Engineer: What is the target, and what does the sequence look like?

Analyst: It is the putative catalytic core domain of a bacterial MazG-type NTP pyrophosphohydrolase, an enzyme family that cleaves nucleoside triphosphates. The target sequence is: MDLTAFAIQIFEDNKKKGFWDEKRNVGEMLMLVVSELGEAIEARRKGRMCKEQKSMELFALNVKDTFEDEIADAIIRLLDMCGGLEIDIHWHVFAKLEYNKTRERLHGKKY

Engineer: Where does the binder sit?

Analyst: On a mixed patch. Helices supply Thr4, Ala5, Ile8, Phe11, Glu12, Lys15 and Lys16, while loops supply Asp2, Trp20, Glu86, Ile87 and Asp88. So there is a greasy strip flanked by both charges.

Engineer: The binder is a nanobody, and both chains are numbered sequentially from their first residue. The starting sequence is: EVQLVESGGGVVQPGGSLRLSCVASRIDFSKKWMAWYRQTPGNQRDWLATITTTGNQFYADSVKGRFTVSRDNAKNTVYLQMNSLRPEDTALYYCRDFRSDYWGQGTLVTVSS

Folding the sequences together gives this model.
Amino acid sequence: MDLTAFAIQIFEDNKKKGFWDEKRNVGEMLMLVVSELGEAIEARRKGRMCKEQKSMELFALNVKDTFEDEIADAIIRLLDMCGGLEIDIHWHVFAKLEYNKTRERLHGKKY
Amino acid sequence: EVQLVESGGGVVQPGGSLRLSCVASRIDFSKKWMAWYRQTPGNQRDWLATITTTGNQFYADSVKGRFTVSRDNAKNTVYLQMNSLRPEDTALYYCRDFRSDYWGQGTLVTVSS
Repeated sequence: MDLTAFAIQIFEDNKKKGFWDEKRNVGEMLMLVVSELGEAIEARRKGRMCKEQKSMELFALNVKDTFEDEIADAIIRLLDMCGGLEIDIHWHVFAKLEYNKTRERLHGKKY
Repeated sequence: EVQLVESGGGVVQPGGSLRLSCVASRIDFSKKWMAWYRQTPGNQRDWLATITTTGNQFYADSVKGRFTVSRDNAKNTVYLQMNSLRPEDTALYYCRDFRSDYWGQGTLVTVSS
């Protein structure tokens, strides 16, 4: 799956809903991601975890506002921002993973 | 002012192919992500495909594997090759600079069974 195509689709869908009708502040968009992660922390502390019986029919009951759901909200917000800012996020994620392999290999050397 | 002229639409049978063109002027075309959209009556425009400045291509799931976007920077033109056309592909097709608010008149594609 291409993360950039996914980001573009999320952005286009949100644009249809009016979320991009006005100028978006990058700092505000990032703070909303932080807010979702804060809600994930709260959900985990309260034991609100996604139930094993999950489906679209059971979403509101077993999935909504759970730790896993708040993580998904944060990811969706990041991808929406990437789409709207023309960031090729797929390239950046995979390039960083390749870079990290080089660092780990170098850190493993002794003597 | 940006100008976008879509062309190449027409009537085709299911399973047929069609190639759309979009000529953009009064923009720095080689530095813009270009995209294709389509619109059916009573609905908002749906995103189909995007091509980056370096030629990387991204597709909506509904057209992946059937449509191909390409660009010719020397001609300020973006293309949409549409294969294996279906009646549900019947729509008015638009191109756009991905970040722009400008829309051309579009080009009509009719896929009739």

Analyst: In its modelled complex, framework residues Tyr37, Gln44, Asp46 and Trp47 hold the Glu12 and Lys16 side, and the three CDRs cover the rest. Structures and outcomes here are all computed, not measured: each change is judged by how a structure prediction model scores the interface.

Engineer: Start in CDR3 with R96I. Binder Arg96 lies close to target Lys15, so two positive charges face each other. What does isoleucine do?

Analyst: It is predicted to weaken binding, so the parent sequence is unchanged. Isoleucine removes the like charge, yet the model finds no reliable placement for the variant. The contacts don't explain why arginine is preferred.

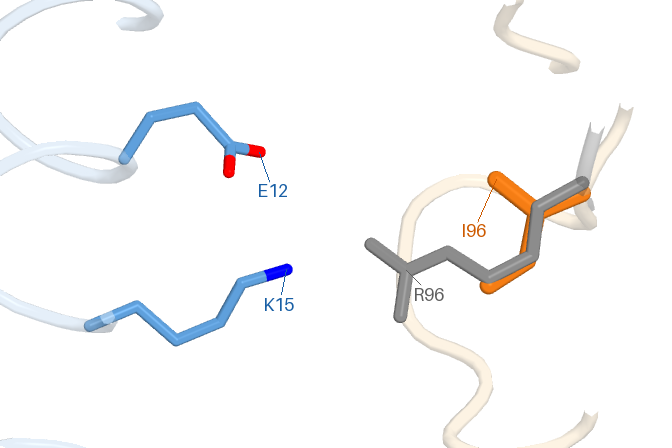
Close-up of R96I, with the old side chain in gray, the new one in orange and target residues Glu12 and Lys15 in blue. Each close-up shows one of several predicted models, with close polar atoms joined by dashes; the text counts only contacts that most of the models share.

Engineer: Next is R99N, also in CDR3, where the binder's arginine packs against target Glu86.

Analyst: This variant is superior by the score and becomes the parent sequence. Asn99 still packs on Glu86 and now hydrogen-bonds to it. A shorter polar side chain probably suits this spot, though arginine's charge also looked reasonable beside a glutamate.

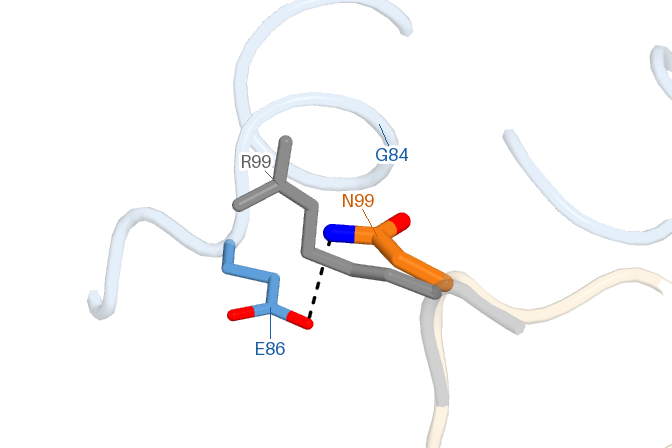
Close-up of R99N beside target residues Gly84 and Glu86.

Engineer: Now a triple: T50I in CDR2, with F98L and D101F in CDR3.

Analyst: Binding is predicted to weaken greatly, and the parent sequence stays. Before the change, Thr50 packs on Ile8, Phe98 covers Ile8, Phe11 and Glu86, and Asp101 forms a salt bridge with Lys15. The variant has no dependable pose, so its new contacts can't be read. Losing the Asp101 charge may contribute, but the three substitutions can't be separated.

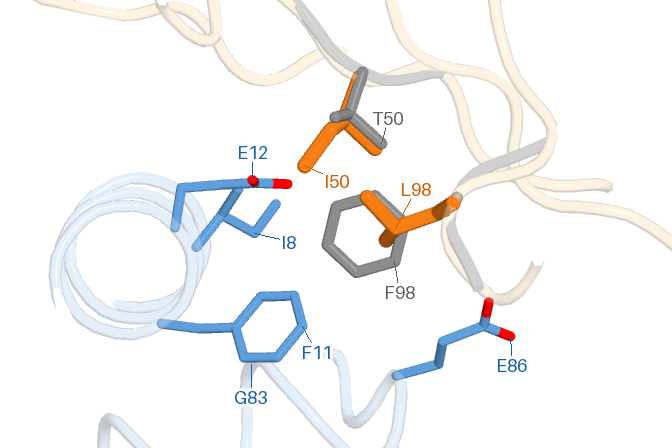
Close-up of F98L and T50I, with the variant laid onto the earlier design's pose, near target residues Ile8, Phe11, Glu12, Gly83 and Glu86.

Engineer: Another triple: T52I and F58Y in CDR2, plus D97Y in CDR3. Residues 52 and 97 have no steady target contact beforehand.

Analyst: The variant is predicted to strengthen binding, and it becomes the parent sequence. Ile52 now packs on Asp88. Tyr58 keeps Thr4, Ala5 and Ile8 but gives up Asp2, while Tyr97 still lacks a steady contact. Trp33 of the binder also gains Ile8 and Ile87. Two hydrogen bonds disappear, from Arg45's backbone to Lys16 and from Asn56 to Asp88. Added nonpolar packing plausibly outweighs them, but no single substitution earns the credit.

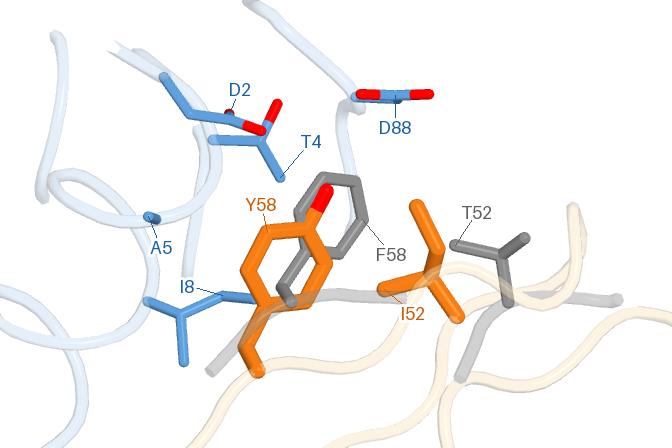
Close-up of F58Y and T52I near target residues Asp2, Thr4, Ala5, Ile8 and Asp88.

Engineer: Back to CDR3 with R96V and N99L. In this parent sequence Arg96 also packs on Lys15, and Asn99 has only a faint contact with Trp20.

Analyst: The pair is inferior by the score and is not kept. Leu99 packs on Phe11 and Trp20, and Tyr37 gains a hydrogen bond to Lys15, but Val96 has no steady contact. The loss of arginine's reach may matter more than the new packing, though the pair doesn't prove it.

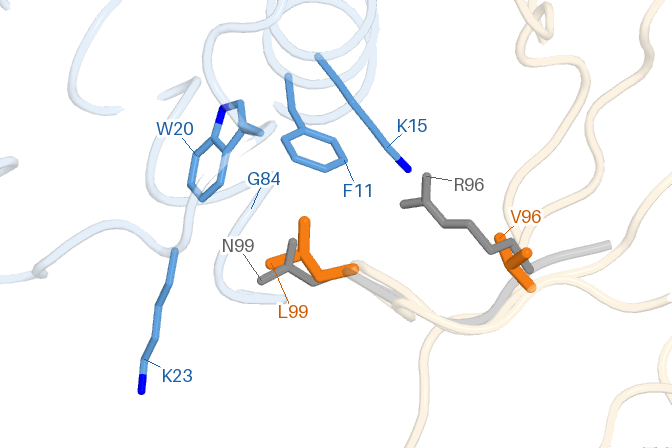
Close-up of N99L and R96V near target residues Phe11, Lys15, Trp20, Lys23 and Gly84.

Engineer: What about F98L with N99T? Phe98 now packs on Phe11 and Glu86.

Analyst: The score barely moves, so the parent sequence stays. Leu98 keeps both of those contacts, and Thr99 packs on Glu86. The likely reading is that leucine is still nonpolar enough to do much of phenylalanine's work here.

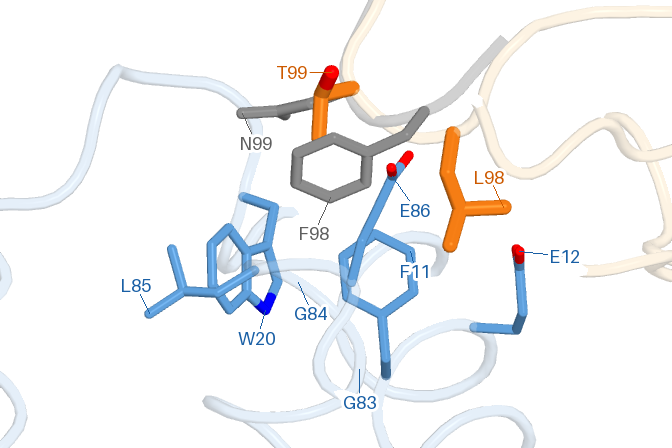
Close-up of F98L and N99T near target residues Phe11, Glu12, Trp20, Gly83, Gly84, Leu85 and Glu86.

Engineer: Then K32P in CDR1 with T50F and T54I in CDR2. Lys32 lightly touches Glu86, Thr50 packs on Ile8, and Thr54 grazes Asp88.

Analyst: This one is far inferior by the score, and the parent sequence is retained. No trustworthy pose emerges. Proline removes a positive charge near Glu86 and restricts the backbone, which may hurt, but the other two substitutions could be equally responsible.

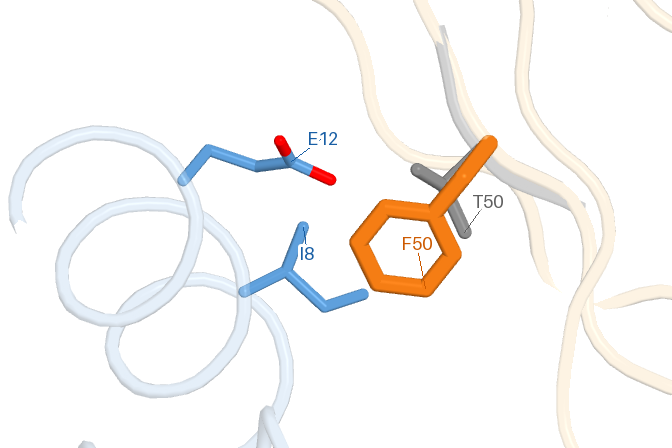
Close-up of T50F, with the variant laid onto the earlier design's pose, near target residues Ile8 and Glu12.

Engineer: A single substitution in CDR2: I52P, at the residue that packs on Asp88.

Analyst: Predicted binding weakens greatly, so isoleucine remains. Pro52 loses the steady contact with Asp88, and Gln44 in the framework stops packing on Lys16. Proline's rigidity may disturb the loop, and here the effect clearly belongs to one substitution.

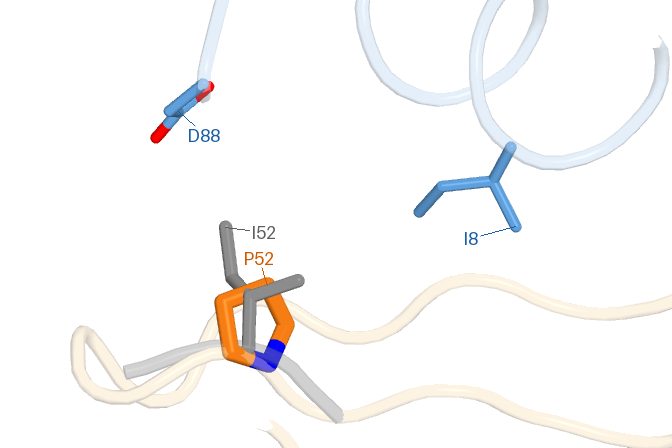
Close-up of I52P near target residues Ile8 and Asp88.

Engineer: Now K31N and W33K in CDR1, with R96E in CDR3. Trp33 packs on Ile8, Glu86, Ile87 and Asp88, and its backbone hydrogen-bonds to Glu86. Lys31 only brushes Glu86.

Analyst: A large predicted loss, and the parent sequence stands. Glu96 would place a negative charge near Lys15, but that doesn't rescue the variant, which has no reliable pose. Replacing a broad aromatic side chain with lysine is a plausible cause, although the three changes come together.

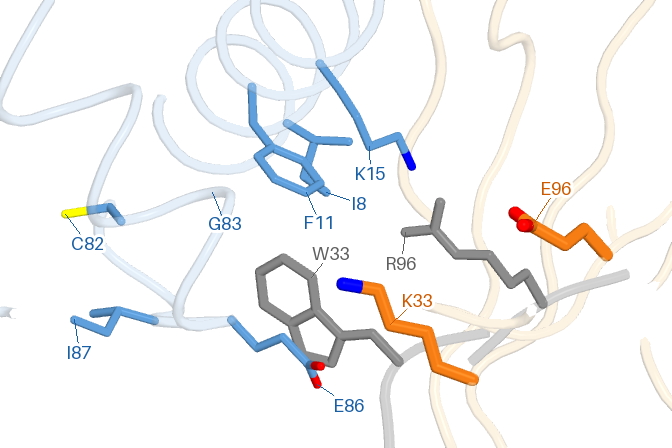
Close-up of W33K and R96E near target residues Ile8, Phe11, Lys15, Cys82, Gly83, Glu86 and Ile87.

Engineer: T54S in CDR2 and F98P in CDR3 come next.

Analyst: The pair is predicted to strengthen binding and becomes the parent sequence. Ser54 keeps the same faint touch on Asp88, and Pro98 keeps Phe11 and Glu86. Elsewhere, Lys32 gains a salt bridge with Glu86 and Asn99 packs on Trp20. Proline may hold CDR3 in a helpful shape, but neither substitution is tested alone.

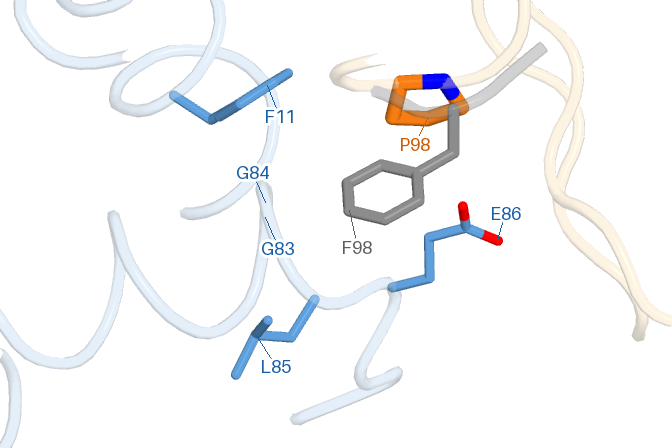
Close-up of F98P near target residues Phe11, Gly83, Gly84, Leu85 and Glu86.

Engineer: Two larger aromatics in CDR2, then: T50F and S54Y.

Analyst: They are inferior by the score and are dropped. Phe50 packs on Ile8 and adds Glu12, while Tyr54 loses the slight contact with Asp88. More contact at position 50 doesn't bring a better score, perhaps because the added bulk is hard to fit.

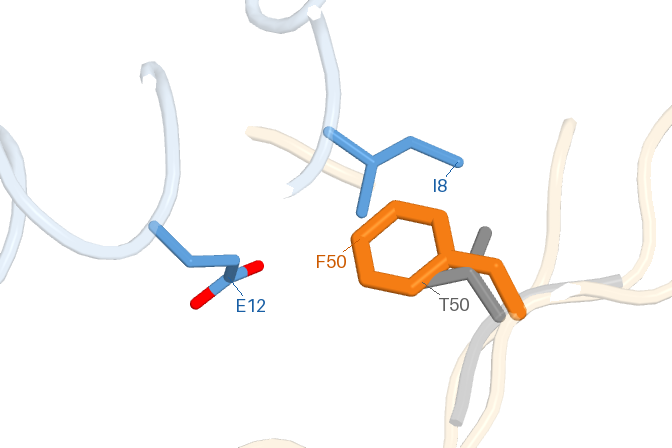
Close-up of T50F near target residues Ile8 and Glu12.

Engineer: N99L returns, this time alone. Asn99 now packs on Phe11 and Trp20.

Analyst: It is level with the parent sequence, which stays. Leu99 keeps both contacts and adds Gly84. With nonpolar and aromatic neighbors, leucine is probably as acceptable as asparagine.

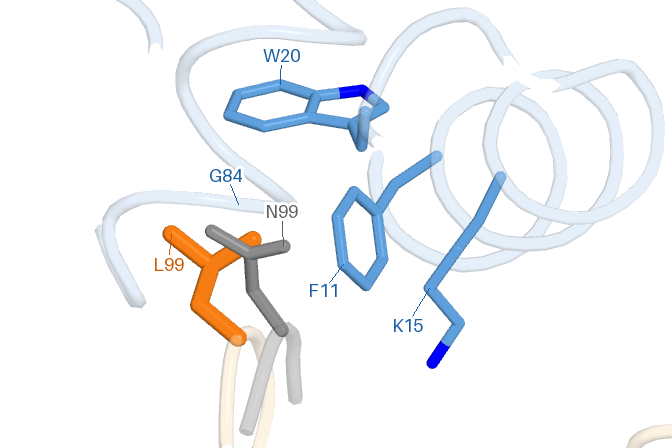
Close-up of N99L near target residues Phe11, Lys15, Trp20 and Gly84.

Engineer: W33V in CDR1 with P98L in CDR3? Trp33 now also reaches Thr4.

Analyst: Far inferior by the score, so neither is carried forward. The model gives no dependable pose. Valine is nonpolar but much smaller than tryptophan and probably can't span the same five target residues, though P98L may share the blame.

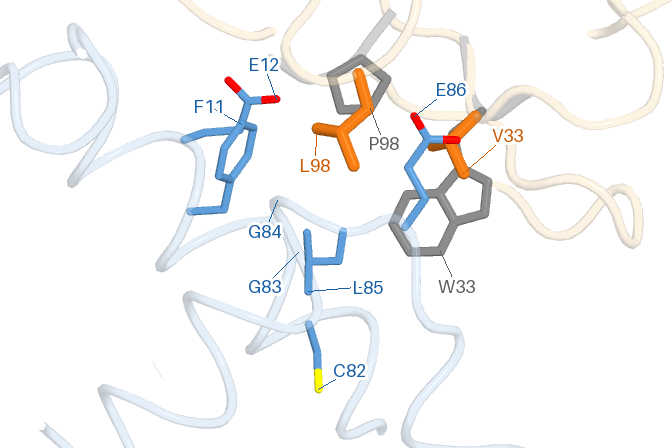
Close-up of W33V and P98L, with the variant laid onto the earlier design's pose, near target residues Phe11, Glu12, Cys82, Gly83, Gly84, Leu85 and Glu86.

Engineer: Next, T50I, R96Y and P98L together.

Analyst: Binding is again predicted to weaken greatly, and the parent sequence holds. Ile50 still packs on Ile8, Leu98 keeps Phe11 and Glu86, and Tyr96 just grazes Lys15. New hydrogen bonds run from Tyr37 to Lys15 and from Tyr58 to Asp2. Lost are the Lys32 salt bridge with Glu86 and the Asn99 packing on Trp20. Those losses may contribute, but they hardly account for so large a drop.

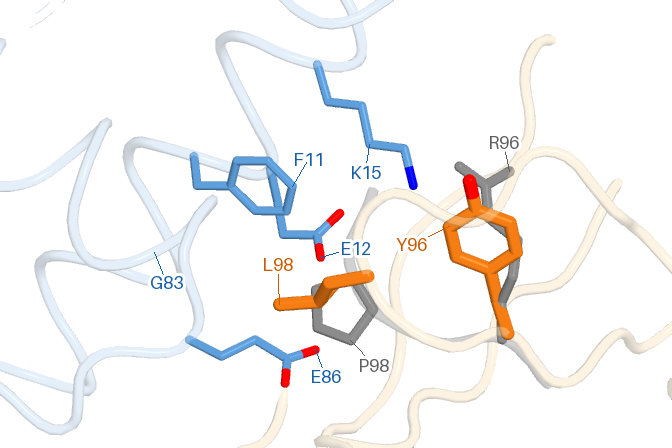
Close-up of P98L and R96Y near target residues Phe11, Glu12, Lys15, Gly83 and Glu86.

Engineer: K32R in CDR1 and N99R in CDR3 both introduce arginine.

Analyst: There is no real difference by the score, so the parent sequence remains. Arg32 preserves the salt bridge with Glu86, as its matching charge would suggest. Arg99 keeps Trp20, drops Phe11 and picks up Gly84.

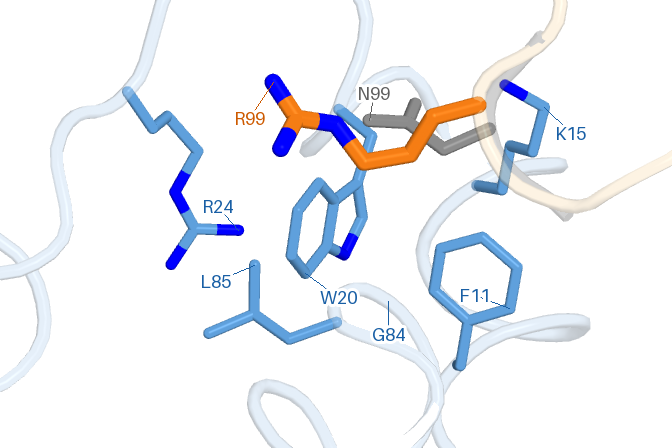
Close-up of N99R near target residues Phe11, Lys15, Trp20, Arg24, Gly84 and Leu85.

Engineer: In CDR2, S54Y with Y58I. Tyr58 now covers Asp2, Thr4, Ala5 and Ile8.

Analyst: The variant is predicted to weaken binding and goes no further. Ile58 retains only Ala5 and Ile8, and Tyr54 loses its light touch on Asp88. Isoleucine's smaller, nonaromatic side chain likely covers less of the helix, but the pair leaves the cause shared.

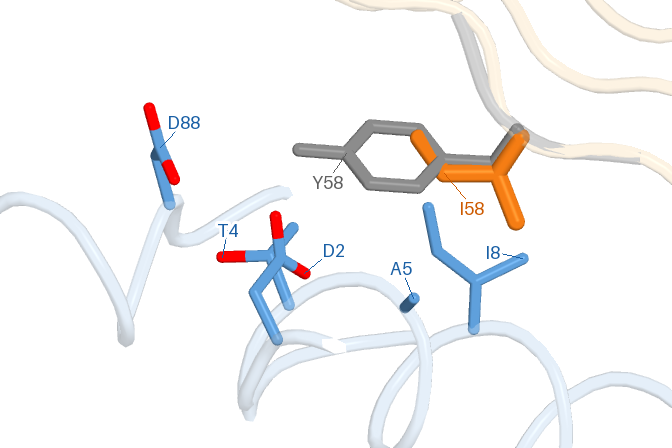
Close-up of Y58I near target residues Asp2, Thr4, Ala5, Ile8 and Asp88.

Engineer: Y58K puts a positive charge near Asp2. It comes with N99D.

Analyst: That is inferior by the score, and the parent sequence stays. Lys58 keeps all four contacts and gains a salt bridge with Asp2, and Arg45's backbone hydrogen-bonds to Lys16. However, Asp99 only grazes Glu86, Lys32 loses its salt bridge there, Trp33 loses its backbone hydrogen bond, and Pro98 leaves Phe11. An extra negative charge near Glu86 is a likely problem, though not an isolated one.

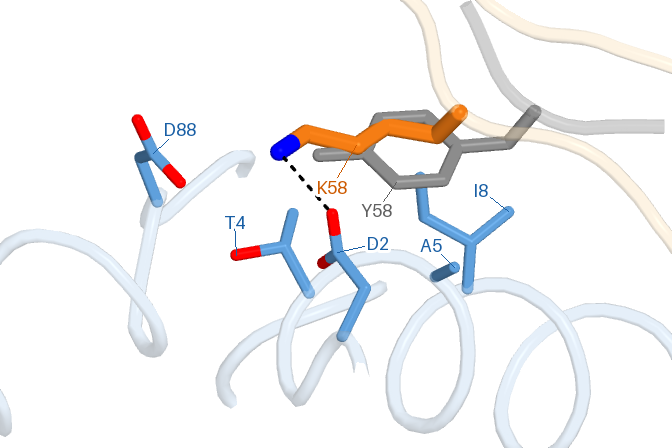
Close-up of Y58K near target residues Asp2, Thr4, Ala5, Ile8 and Asp88.

Engineer: And P98L with N99R?

Analyst: Predicted binding weakens, and the parent sequence is kept. Leu98 holds Phe11 and Glu86, but Arg99 makes only glancing contact with Gly84 and Glu86, and the Lys32 salt bridge is lost. Arginine at 99 may crowd out Lys32's partnership with Glu86, since both are positive.

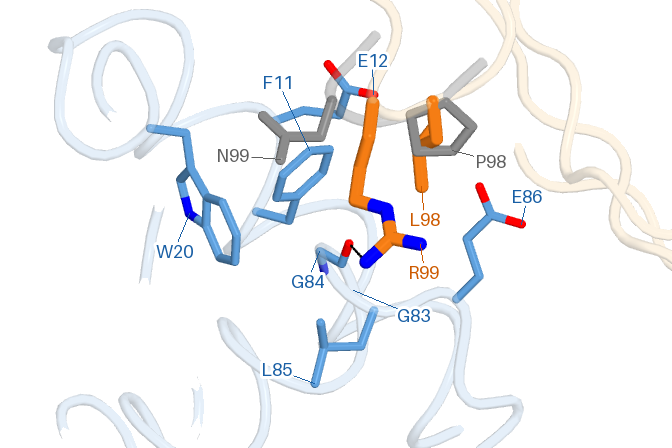
Close-up of P98L and N99R near target residues Phe11, Glu12, Trp20, Gly83, Gly84, Leu85 and Glu86.

Engineer: Which sequence is best overall?

Analyst: The parent sequence established by T54S/F98P. It carries T52I/T54S/F58Y/D97Y/F98P/R99N relative to the start, is far superior to it by the score, and has a confident predicted interface. The final sequence is: EVQLVESGGGVVQPGGSLRLSCVASRIDFSKKWMAWYRQTPGNQRDWLATIITSGNQYYADSVKGRFTVSRDNAKNTVYLQMNSLRPEDTALYYCRYPNSDYWGQGTLVTVSS

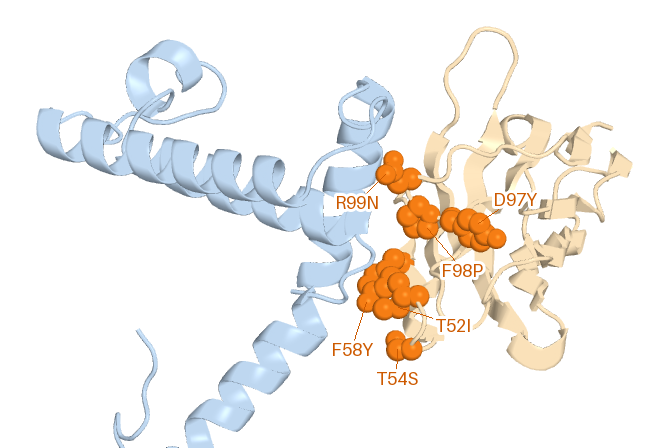
The whole final complex, with the target in pale blue, the binder in pale orange and the side chains that differ from the start as orange spheres.

Engineer: So what does this target want from a binder?

Analyst: The predictions favor a broad aromatic at 33, where tryptophan spans Thr4, Ile8 and the Glu86 to Asp88 loop; both replacements score far worse, though always in company. At 58, tyrosine covers the first helix, and neither isoleucine nor lysine improves on it in the pairs tried. Position 52 favors isoleucine against Asp88, and proline there is clearly to be avoided.

Engineer: And the charged and smaller positions?

Analyst: A positive side chain at 32 suits Glu86, with lysine and arginine both plausible. Arg96 is best left alone: every replacement scores worse, including isoleucine by itself, despite the nearby Lys15. Keep Thr50 small, since isoleucine and phenylalanine appear only in weaker variants, though never alone. Proline at 98 sits in the best sequence, and leucine in its place appears only in weaker combinations. Position 99 is tolerant: asparagine improves on the original arginine, and leucine later matches it, but aspartate near Glu86 is a doubtful choice. The framework contacts from Tyr37, Gln44, Asp46 and Trp47 to the Glu12 and Lys16 side are untested by substitution, so keeping them is the cautious course.